Researcher: The target is DNA-directed RNA polymerase II subunit RPB7, with this sequence: MFYHISLEQEILLHPRYFGPQLLETVKQKLYSEVEGTCTGKYGFVIAVTTIDQIGSGVIQPGQGFVVYPVKYKAIVFRPFKGEVLDAVVKQINKVGMFAEIGPLSCFISHHSIPADMQFCPNGNPPCYKSKDEDVVISGEDKIRLKIVGTRVDATGIFAIGTLMDDYLGLVSN

The starting minibinder is: SRNERFSKQMIAVVEELVSIQQSDLSKKEKLRRARKLIRKVARGQKKKYTPKQKKIVNFLKSLVKQERSFLAMAN

Computed backbone of the complex, before any changes:
């Protein structure tokens, strides 16, 4: 789901970029730093819509750069509970699968993987495999998942997903 | 600037996707229009996109492929 929200970012500027184009330099750094990233608890930034305020620079003694607090608005994407999305599997282990929904990380617990899918650590590569071996999910495969929720940790926001439904799981290209 | 042009393009794309989703069109026609819009965006600018910008465009392309995701995105 798309949201239009107010955000803040600290922009660091080295003195070599000081000059008559200072404000433009700060603006360009804002775009390049926030667009296409997951920011804190808000989700994935699609586009900056307005730059509302560029605050006074704060000199960082001993480091030789200035910090500019910037207030802006952006369109962000945040998955909602029950949303069905496609993801690319990045890592598989006995606790579950780690996948990516564009720039958003997603974890699927082994409890949220159908019971007939078993973790195969000695596969080449490691995988989850159905009992009849008709379905194999391994790294770089595309999966269809349902969002259970989102969590925030020290690295940012990530999704929690499930494959527990007959329309979820491995997606053929 | 390139950053501002990309942002303006993405704002317009998101606004159009939401408008299509909220329209009186059939589910099939909504998906057809959304996919056409994103194909045009992906084709026209892909060589000029930074890695982060490519992630945004590829995500939007994936979003409109998924009937359940696109039809629910503005609810």
């Amino acid at each position: 789901m798309f949201y239009h929200i107010s955000l803040e970012q600290e922009i660091l500027l080295h003195p070599r970029y000081f000059g008559p184009q200072l404000l433009e330099t700060v603006k360009q750094k804002l775009y390049s730093e926030v667009e296409g990233t997951c920011t804190g608890k808000y989700g994935f930034v699609i586009a900056v819509t307005t730059i509302d305020q560029i605050g006074s620079g704060v000199i960082q003694p001993g480091q030789g750069f200035v910090v500019y607090p910037v207030k802006y608005k952006a369109i962000v994407f945040r998955p909602f509970k029950g949303e069905v999305l496609d993801a690319v599997v990045k890592q598989i282990n006995k606790v579950g699968m780690f996948a990516e929904i564009g720039p958003l990380s997603c974890f699927i617990s082994h409890h949220s993987i159908p019971a007939d899918m078993q973790f195969c650590p000695n596969g080449n590569p490691p995988c989850y495999k159905s009992k009849d071996e008709d379905v194999v999910i391994s790294g770089e495969d595309k999966i269809r998942l349902k969002i259970v929720g989102t969590r925030v940790d020290a690295t940012g926001i990530f999704a929690i997903g499930t494959l527990m439904d007959d329309y979820l799981g491995l997606v053929s290209n | 600037s390139r950053n501002e042009r990309f942002s303006k393009q993405m704002i317009a794309v998101v606004e159009e996707l939401v408008s299509i989703q909220q329209s009186d069109l059939s589910k099939k026609e909504k998906l057809r229009r959304a996919r056409k819009l994103i194909r045009k965006v992906a084709r026209g600018q892909k060589k000029k996109y930074t890695p982060k910008q490519k992630k945004i465009v590829n995500f939007l392309k994936s979003l409109v492929k998924q009937e359940r995701s696109f039809l629910a995105m503005a609810n």

Modeller: All the structures and outcomes we discuss are computed predictions, and none is a measurement.

Researcher: With the starting design as the template, what does E4G+R68Q do?

Modeller: It is expected to reduce affinity. In the binder's first helix, E4 rests on target Y31, near the like-charged E24, whereas glycine only grazes that surface. In the third helix, R68 lies against target V84 and hydrogen-bonds to Y167. Glutamine keeps V84 and meets R144, but loses Y167. That loss could matter, as could glycine's tendency to loosen a helix, but the pair does not separate them.

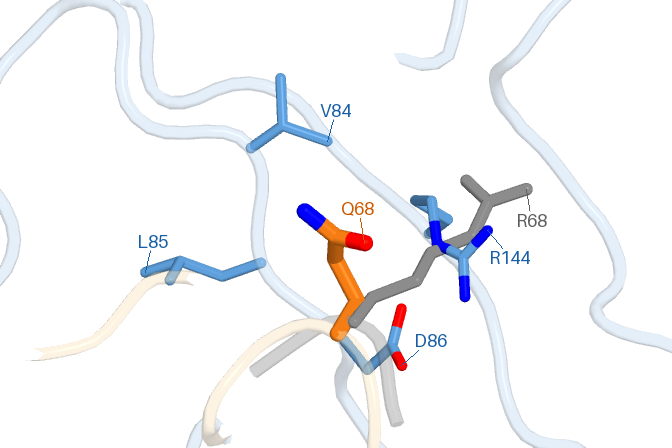
R68Q near target V84, L85, D86 and R144, with the old binder laid onto the new pose, the old side chain gray, the new one orange and target residues blue. Dashes in these pictures mark polar contacts in a single prediction; the text follows the consensus of the predictions, so the two can differ.

Researcher: What about N3T+F6N, both in the first helix?

Modeller: The calculation disfavors it. Binder N3 hydrogen-bonds to target Q28 and leans on Y31, and threonine retains only the Y31 contact. F6 just brushes target E35, while asparagine makes no lasting contact. Farther away, binder I56 loses touch with target E35 and F44. The missing hydrogen bond may contribute, and both new residues are poor helix formers.

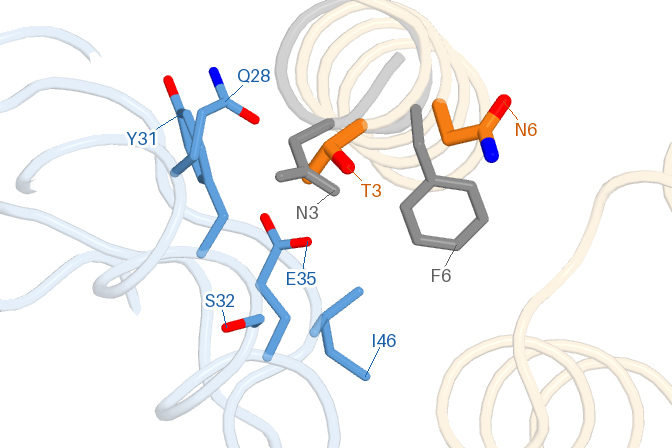
N3T+F6N, with target Q28, Y31, S32, E35 and I46.

Researcher: How does I56Y fare?

Modeller: It underperforms in silico by a wide margin. Binder I56, in the third helix, fits against target E35, G36, F44 and I46. With tyrosine there, the binder has no reliable predicted placement, so there are no new contacts to interpret. I infer that the ring and its hydroxyl are too bulky for this site.

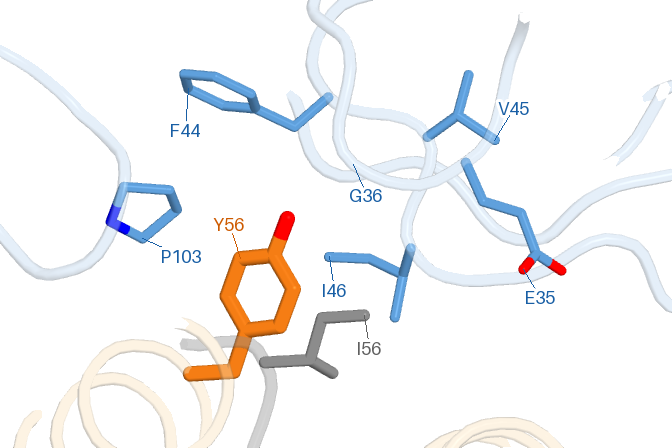
I56Y, with target E35, G36, F44, V45, I46 and P103.

Researcher: And E4A+F6R?

Modeller: That is computed to be strongly unfavorable. Alanine at binder position 4 only skims target Y31, where glutamate packed, and arginine at position 6 gives up the faint contact with target E35. Binder S7 also comes away from Y31. These small changes hardly explain so large a drop. Both variants that replace F6 do poorly, so it may support the binder's own fold, but neither isolates it.

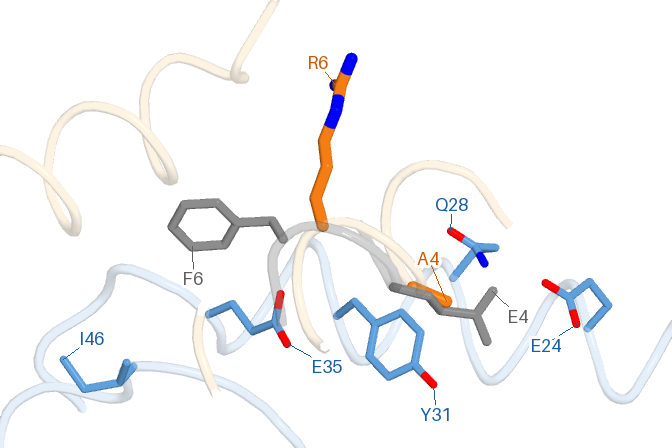
E4A+F6R, with target E24, Q28, Y31, E35 and I46.

Researcher: What happens with I56L?

Modeller: Predicted affinity is essentially unchanged, so the template keeps isoleucine. Leucine still covers target G36, F44 and I46, though no longer E35, and binder K55 gains a salt bridge to target E100. The site seems to accept a differently branched aliphatic side chain of the same size.

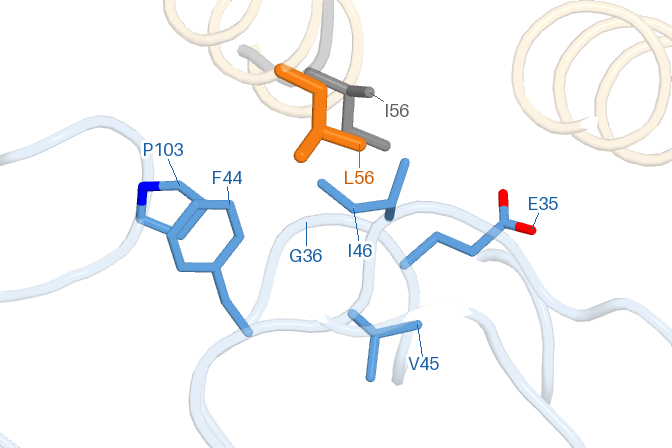
I56L, with target E35, G36, F44, V45, I46 and P103.

Researcher: What is the prediction for V14N+F59E?

Modeller: It is expected to reduce affinity sharply. Binder V14, in the first helix, sits on target F2 and I75, and F59, in the third, lies against target F44 and F77. The variant yields no trustworthy bound arrangement. An amide and a carboxylate would both be costly to bury against these hydrophobic residues, though the pair cannot tell us each one's share.

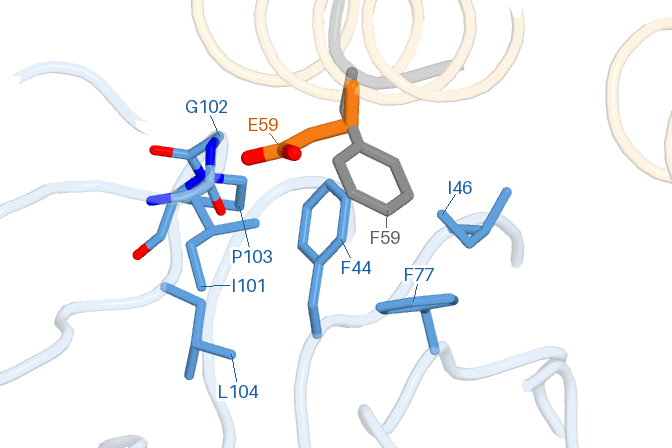
F59E, with the variant laid onto the earlier design's pose, beside target F44, I46, F77, I101, G102, P103 and L104.

Researcher: Does Q66Y make a difference?

Modeller: It is about neutral in the calculation and is not adopted. Binder Q66, late in the third helix, hydrogen-bonds to target D86 and R144. Tyrosine keeps both partners and adds packing against V84 and R144. This polar edge apparently has room for a ring that can hydrogen-bond, but the added contact brings no clear benefit.

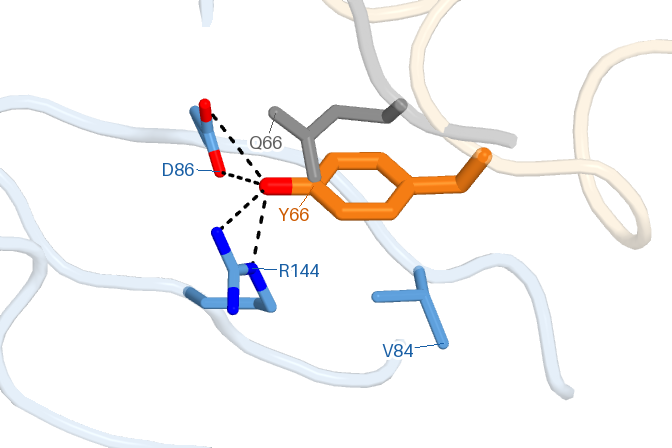
Q66Y, with target V84, D86 and R144.

Researcher: How does I56Q+L63F compare with the template?

Modeller: It underperforms in silico. Glutamine at binder position 56 hydrogen-bonds to the backbone of target I46, but gives up isoleucine's packing on F44 and I46. Phenylalanine at position 63, along the same helix, touches target F2 and F77 just as leucine does. A hydrogen bond may be poor compensation for hydrophobic packing here, although crowding by the new ring could also contribute.

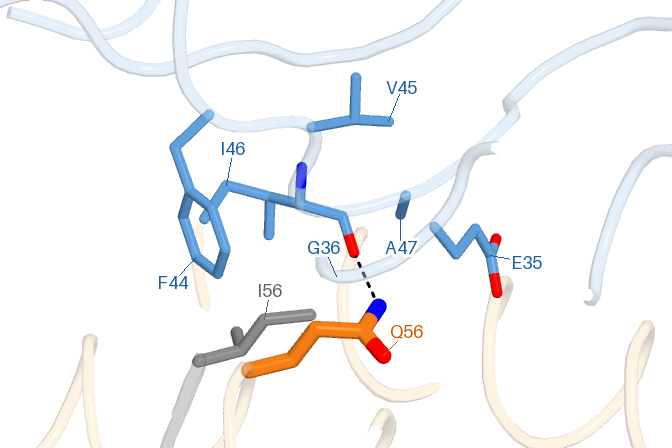
I56Q, with target E35, G36, F44, V45, I46 and A47.

Researcher: What comes of S7K+M10L?

Modeller: The calculation strongly disfavors it. Binder S7 touches target Y31 and hydrogen-bonds to E35. Lysine keeps Y31, reaches A47 and forms a salt bridge with E35, while leucine at position 10 settles onto target I46, which methionine only grazes. However, binder S1 and N3 lose their hydrogen bonds to target Q28, and N3 leaves Y31. The local gains may come at the price of displacing the start of the helix.

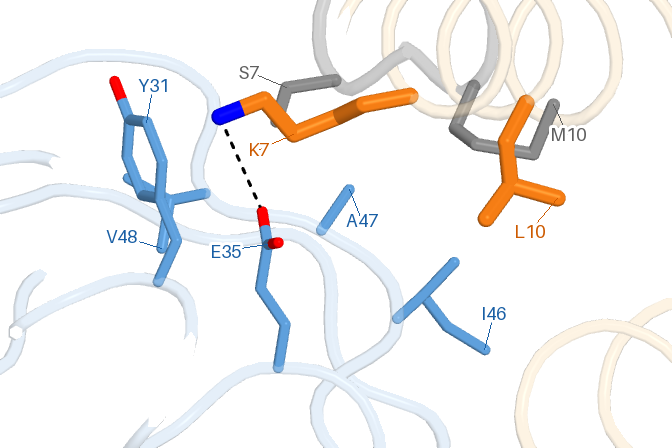
S7K+M10L, with target Y31, E35, I46, A47 and V48.

Researcher: What about L17I+I56V?

Modeller: It is expected to enhance affinity, and it becomes the template. Binder L17, in the first helix, has no persistent target contact, but isoleucine there reaches target F2. Valine at position 56 holds on to target F44 and I46 while releasing E35 and G36. Binder I11 also gains target A47, and F59 gains I46 and P103. The hydrophobic face may seat better, though neither substitution can be credited alone. Binder S7 parts from target Y31 here too, so that loss by itself is a weak explanation for the earlier declines.

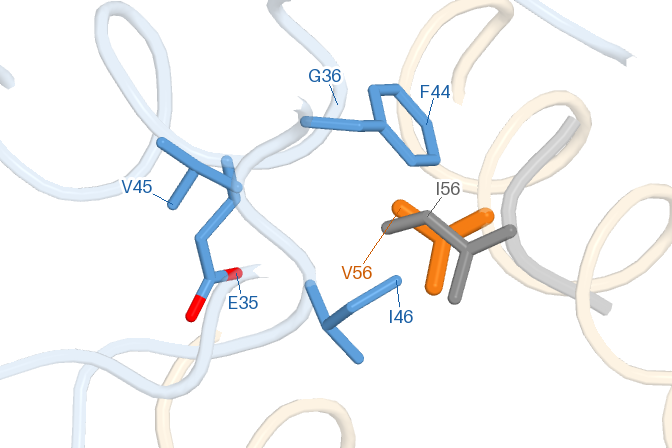
I56V, with target E35, G36, F44, V45 and I46.

Researcher: On that template, what does G44L do?

Modeller: It is computed to be favorable and is carried forward too. Binder position 44 is in the second helix, and neither glycine nor leucine there makes a steady contact with the target. The one contact gained is between binder V18 and target F2. The effect is presumably indirect: leucine suits a helix better than glycine and may steady the bundle behind the binding face.

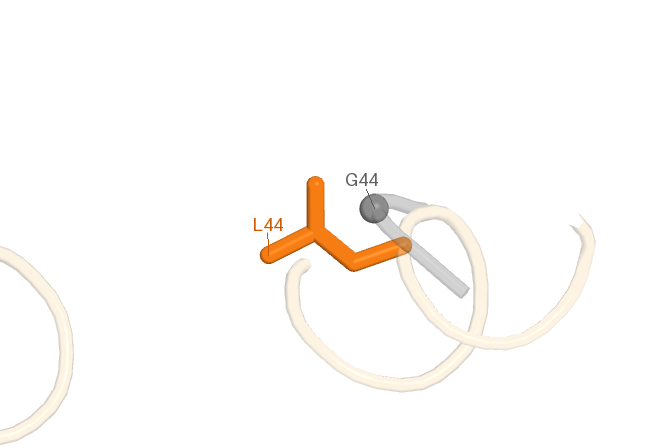
G44L, with no target residue close enough to be drawn.

Researcher: With L17I+G44L+I56V in place, how does L60K fare?

Modeller: It is computed to be highly unfavorable. Binder L60, in the third helix, nestles against target F2 and I46, and with lysine the prediction no longer settles on a credible complex. The likely reason is that a charge would be buried in the middle of the hydrophobic interface, with no acidic partner.

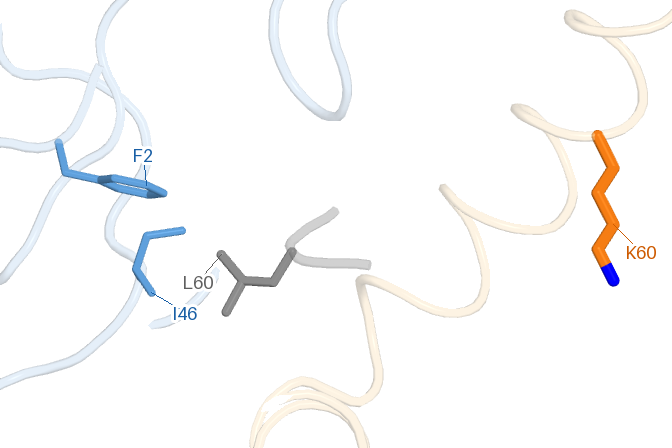
L60K, with the variant laid onto the earlier design's pose, beside target F2 and I46.

Researcher: And M10F?

Modeller: It performs about like the template in silico, so methionine stays. Both side chains make only glancing contact with target I46 and A47. The ring finds no additional packing, which suggests that binder position 10 is peripheral.

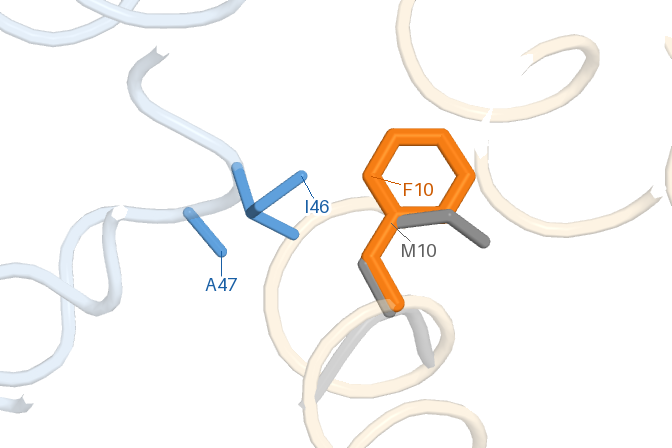
M10F, with target I46 and A47.

Researcher: What does the charge reversal E4K do?

Modeller: It leaves expected affinity much the same and is not kept. Lysine removes the like-charge pairing between binder E4 and target E24, but forms no salt bridge and only brushes Y31. Either the repulsion and the packing are both minor, or their losses offset each other. This hints that the earlier declines with glycine or alanine here involve more than losing glutamate.

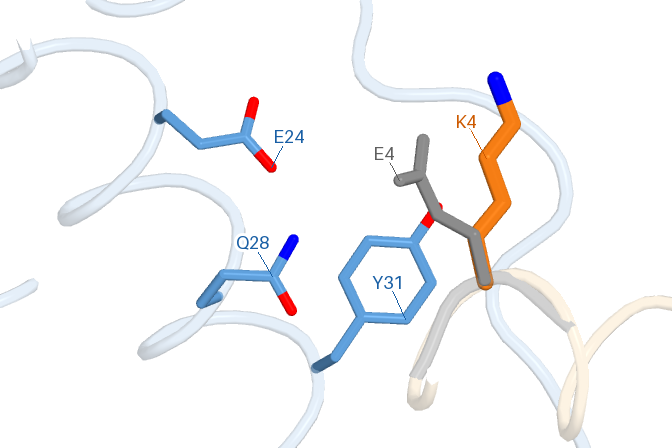
E4K, with target E24, Q28 and Y31.

Researcher: What about F59E by itself?

Modeller: It is disfavored by the calculation. In this template, binder F59 spreads across target F44, I46, F77, G102 and P103. Glutamate retains only F44 and P103, probably because a smaller, charged side chain covers this nonpolar surface poorly. A bound arrangement does survive, unlike with V14N+F59E, but the templates differ, so we cannot assign that difference to V14N alone.

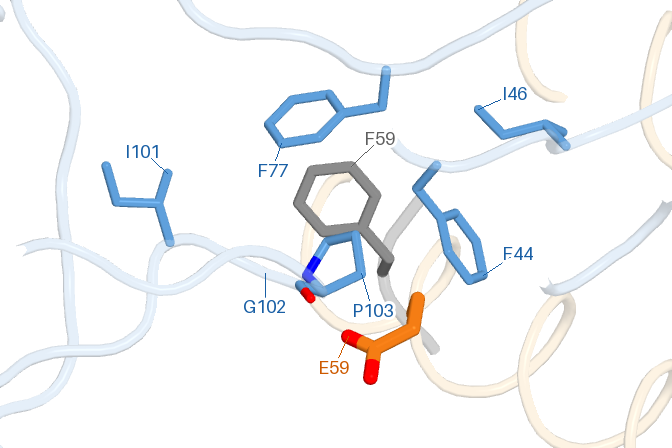
F59E, with target F44, I46, F77, I101, G102 and P103.

Researcher: How does F59Y compare?

Modeller: The calculation finds little difference, and the template keeps phenylalanine. Tyrosine stays on target F77, G102 and P103 and exchanges F44 and I46 for I101, while binder V18 slips off target F2. Taken with the glutamate result, this suggests that the site needs a broad ring and can tolerate a hydroxyl on it.

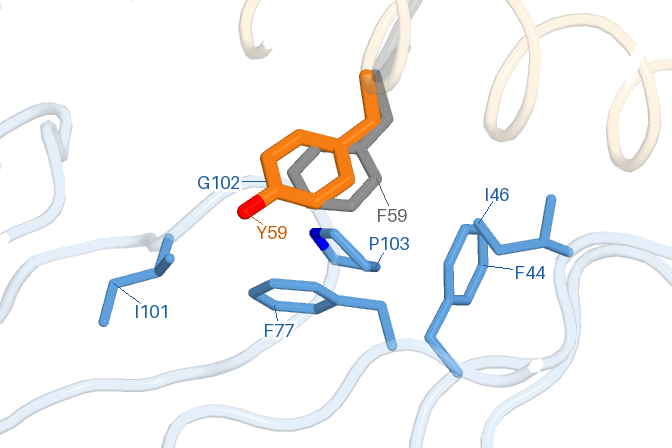
F59Y, with target F44, I46, F77, I101, G102 and P103.

Researcher: What is the outcome for K55E?

Modeller: It is computed to be roughly neutral and is not adopted. Binder K55, in the third helix, lies at the fringe of target G36 and F44. Glutamate is similarly loose, also grazing P103, and binder V18 again loses target F2. The charge here seems to matter little, and the V18 contact appears dispensable.

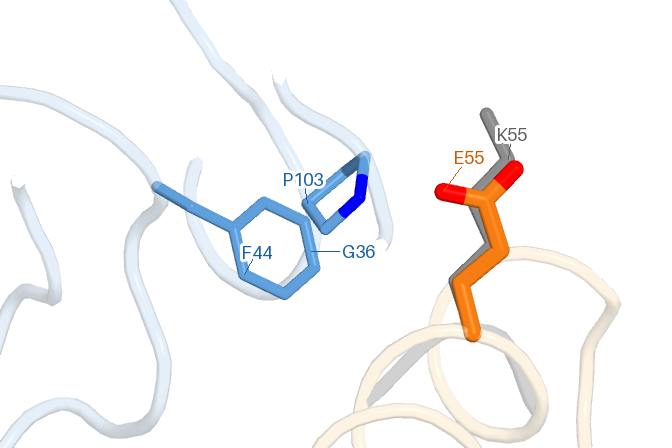
K55E, with target G36, F44 and P103.

Researcher: Which design comes out best overall?

Modeller: The one carrying L17I+G44L+I56V, which far outperforms the start in silico and has a confidently predicted interface. Its sequence is: SRNERFSKQMIAVVEEIVSIQQSDLSKKEKLRRARKLIRKVARLQKKKYTPKQKKVVNFLKSLVKQERSFLAMAN

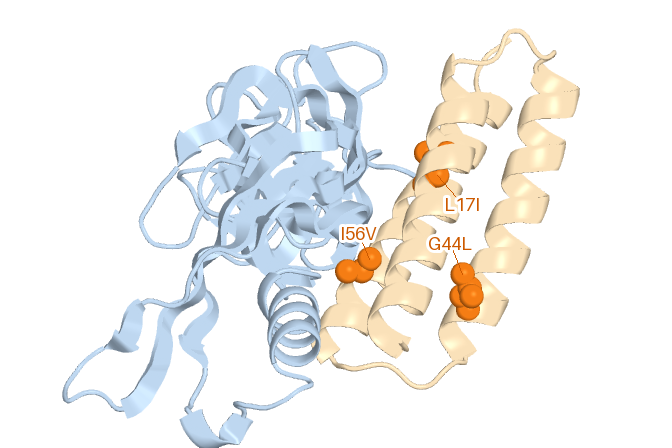
The whole final complex, with the target pale blue, the binder pale orange and the side chains that differ from the start as orange spheres.

Researcher: So what does this target want from a binder?

Modeller: The predictions favor a continuous hydrophobic face on the first and third helices, covering target F2, F44, I46, I75 and F77. Binder I11, V14, I17 and V18 supply aliphatic side chains from one side, and V56, L60 and L63 from the other. Position 56 suits valine, isoleucine or leucine, and position 59 suits phenylalanine or tyrosine. Behind that face, leucine is preferred to glycine at binder position 44.

Around the rim, the favored design has polar contacts from binder S1 and N3 to target Q28, from S7 to E35, from K52 to the S32 backbone, and from Q66 and S69 to D86 and R144. Binder positions 4, 10, 55 and 66 each tolerate a substitution without a clear gain.

The calculations argue against lysine at position 60, glutamate at 59 and tyrosine at 56. Less firmly, because the substitutions come in pairs, they also discourage polar residues at 14 or 56, replacing F6, and gaining a salt bridge at the expense of the hydrogen bonds to target Q28.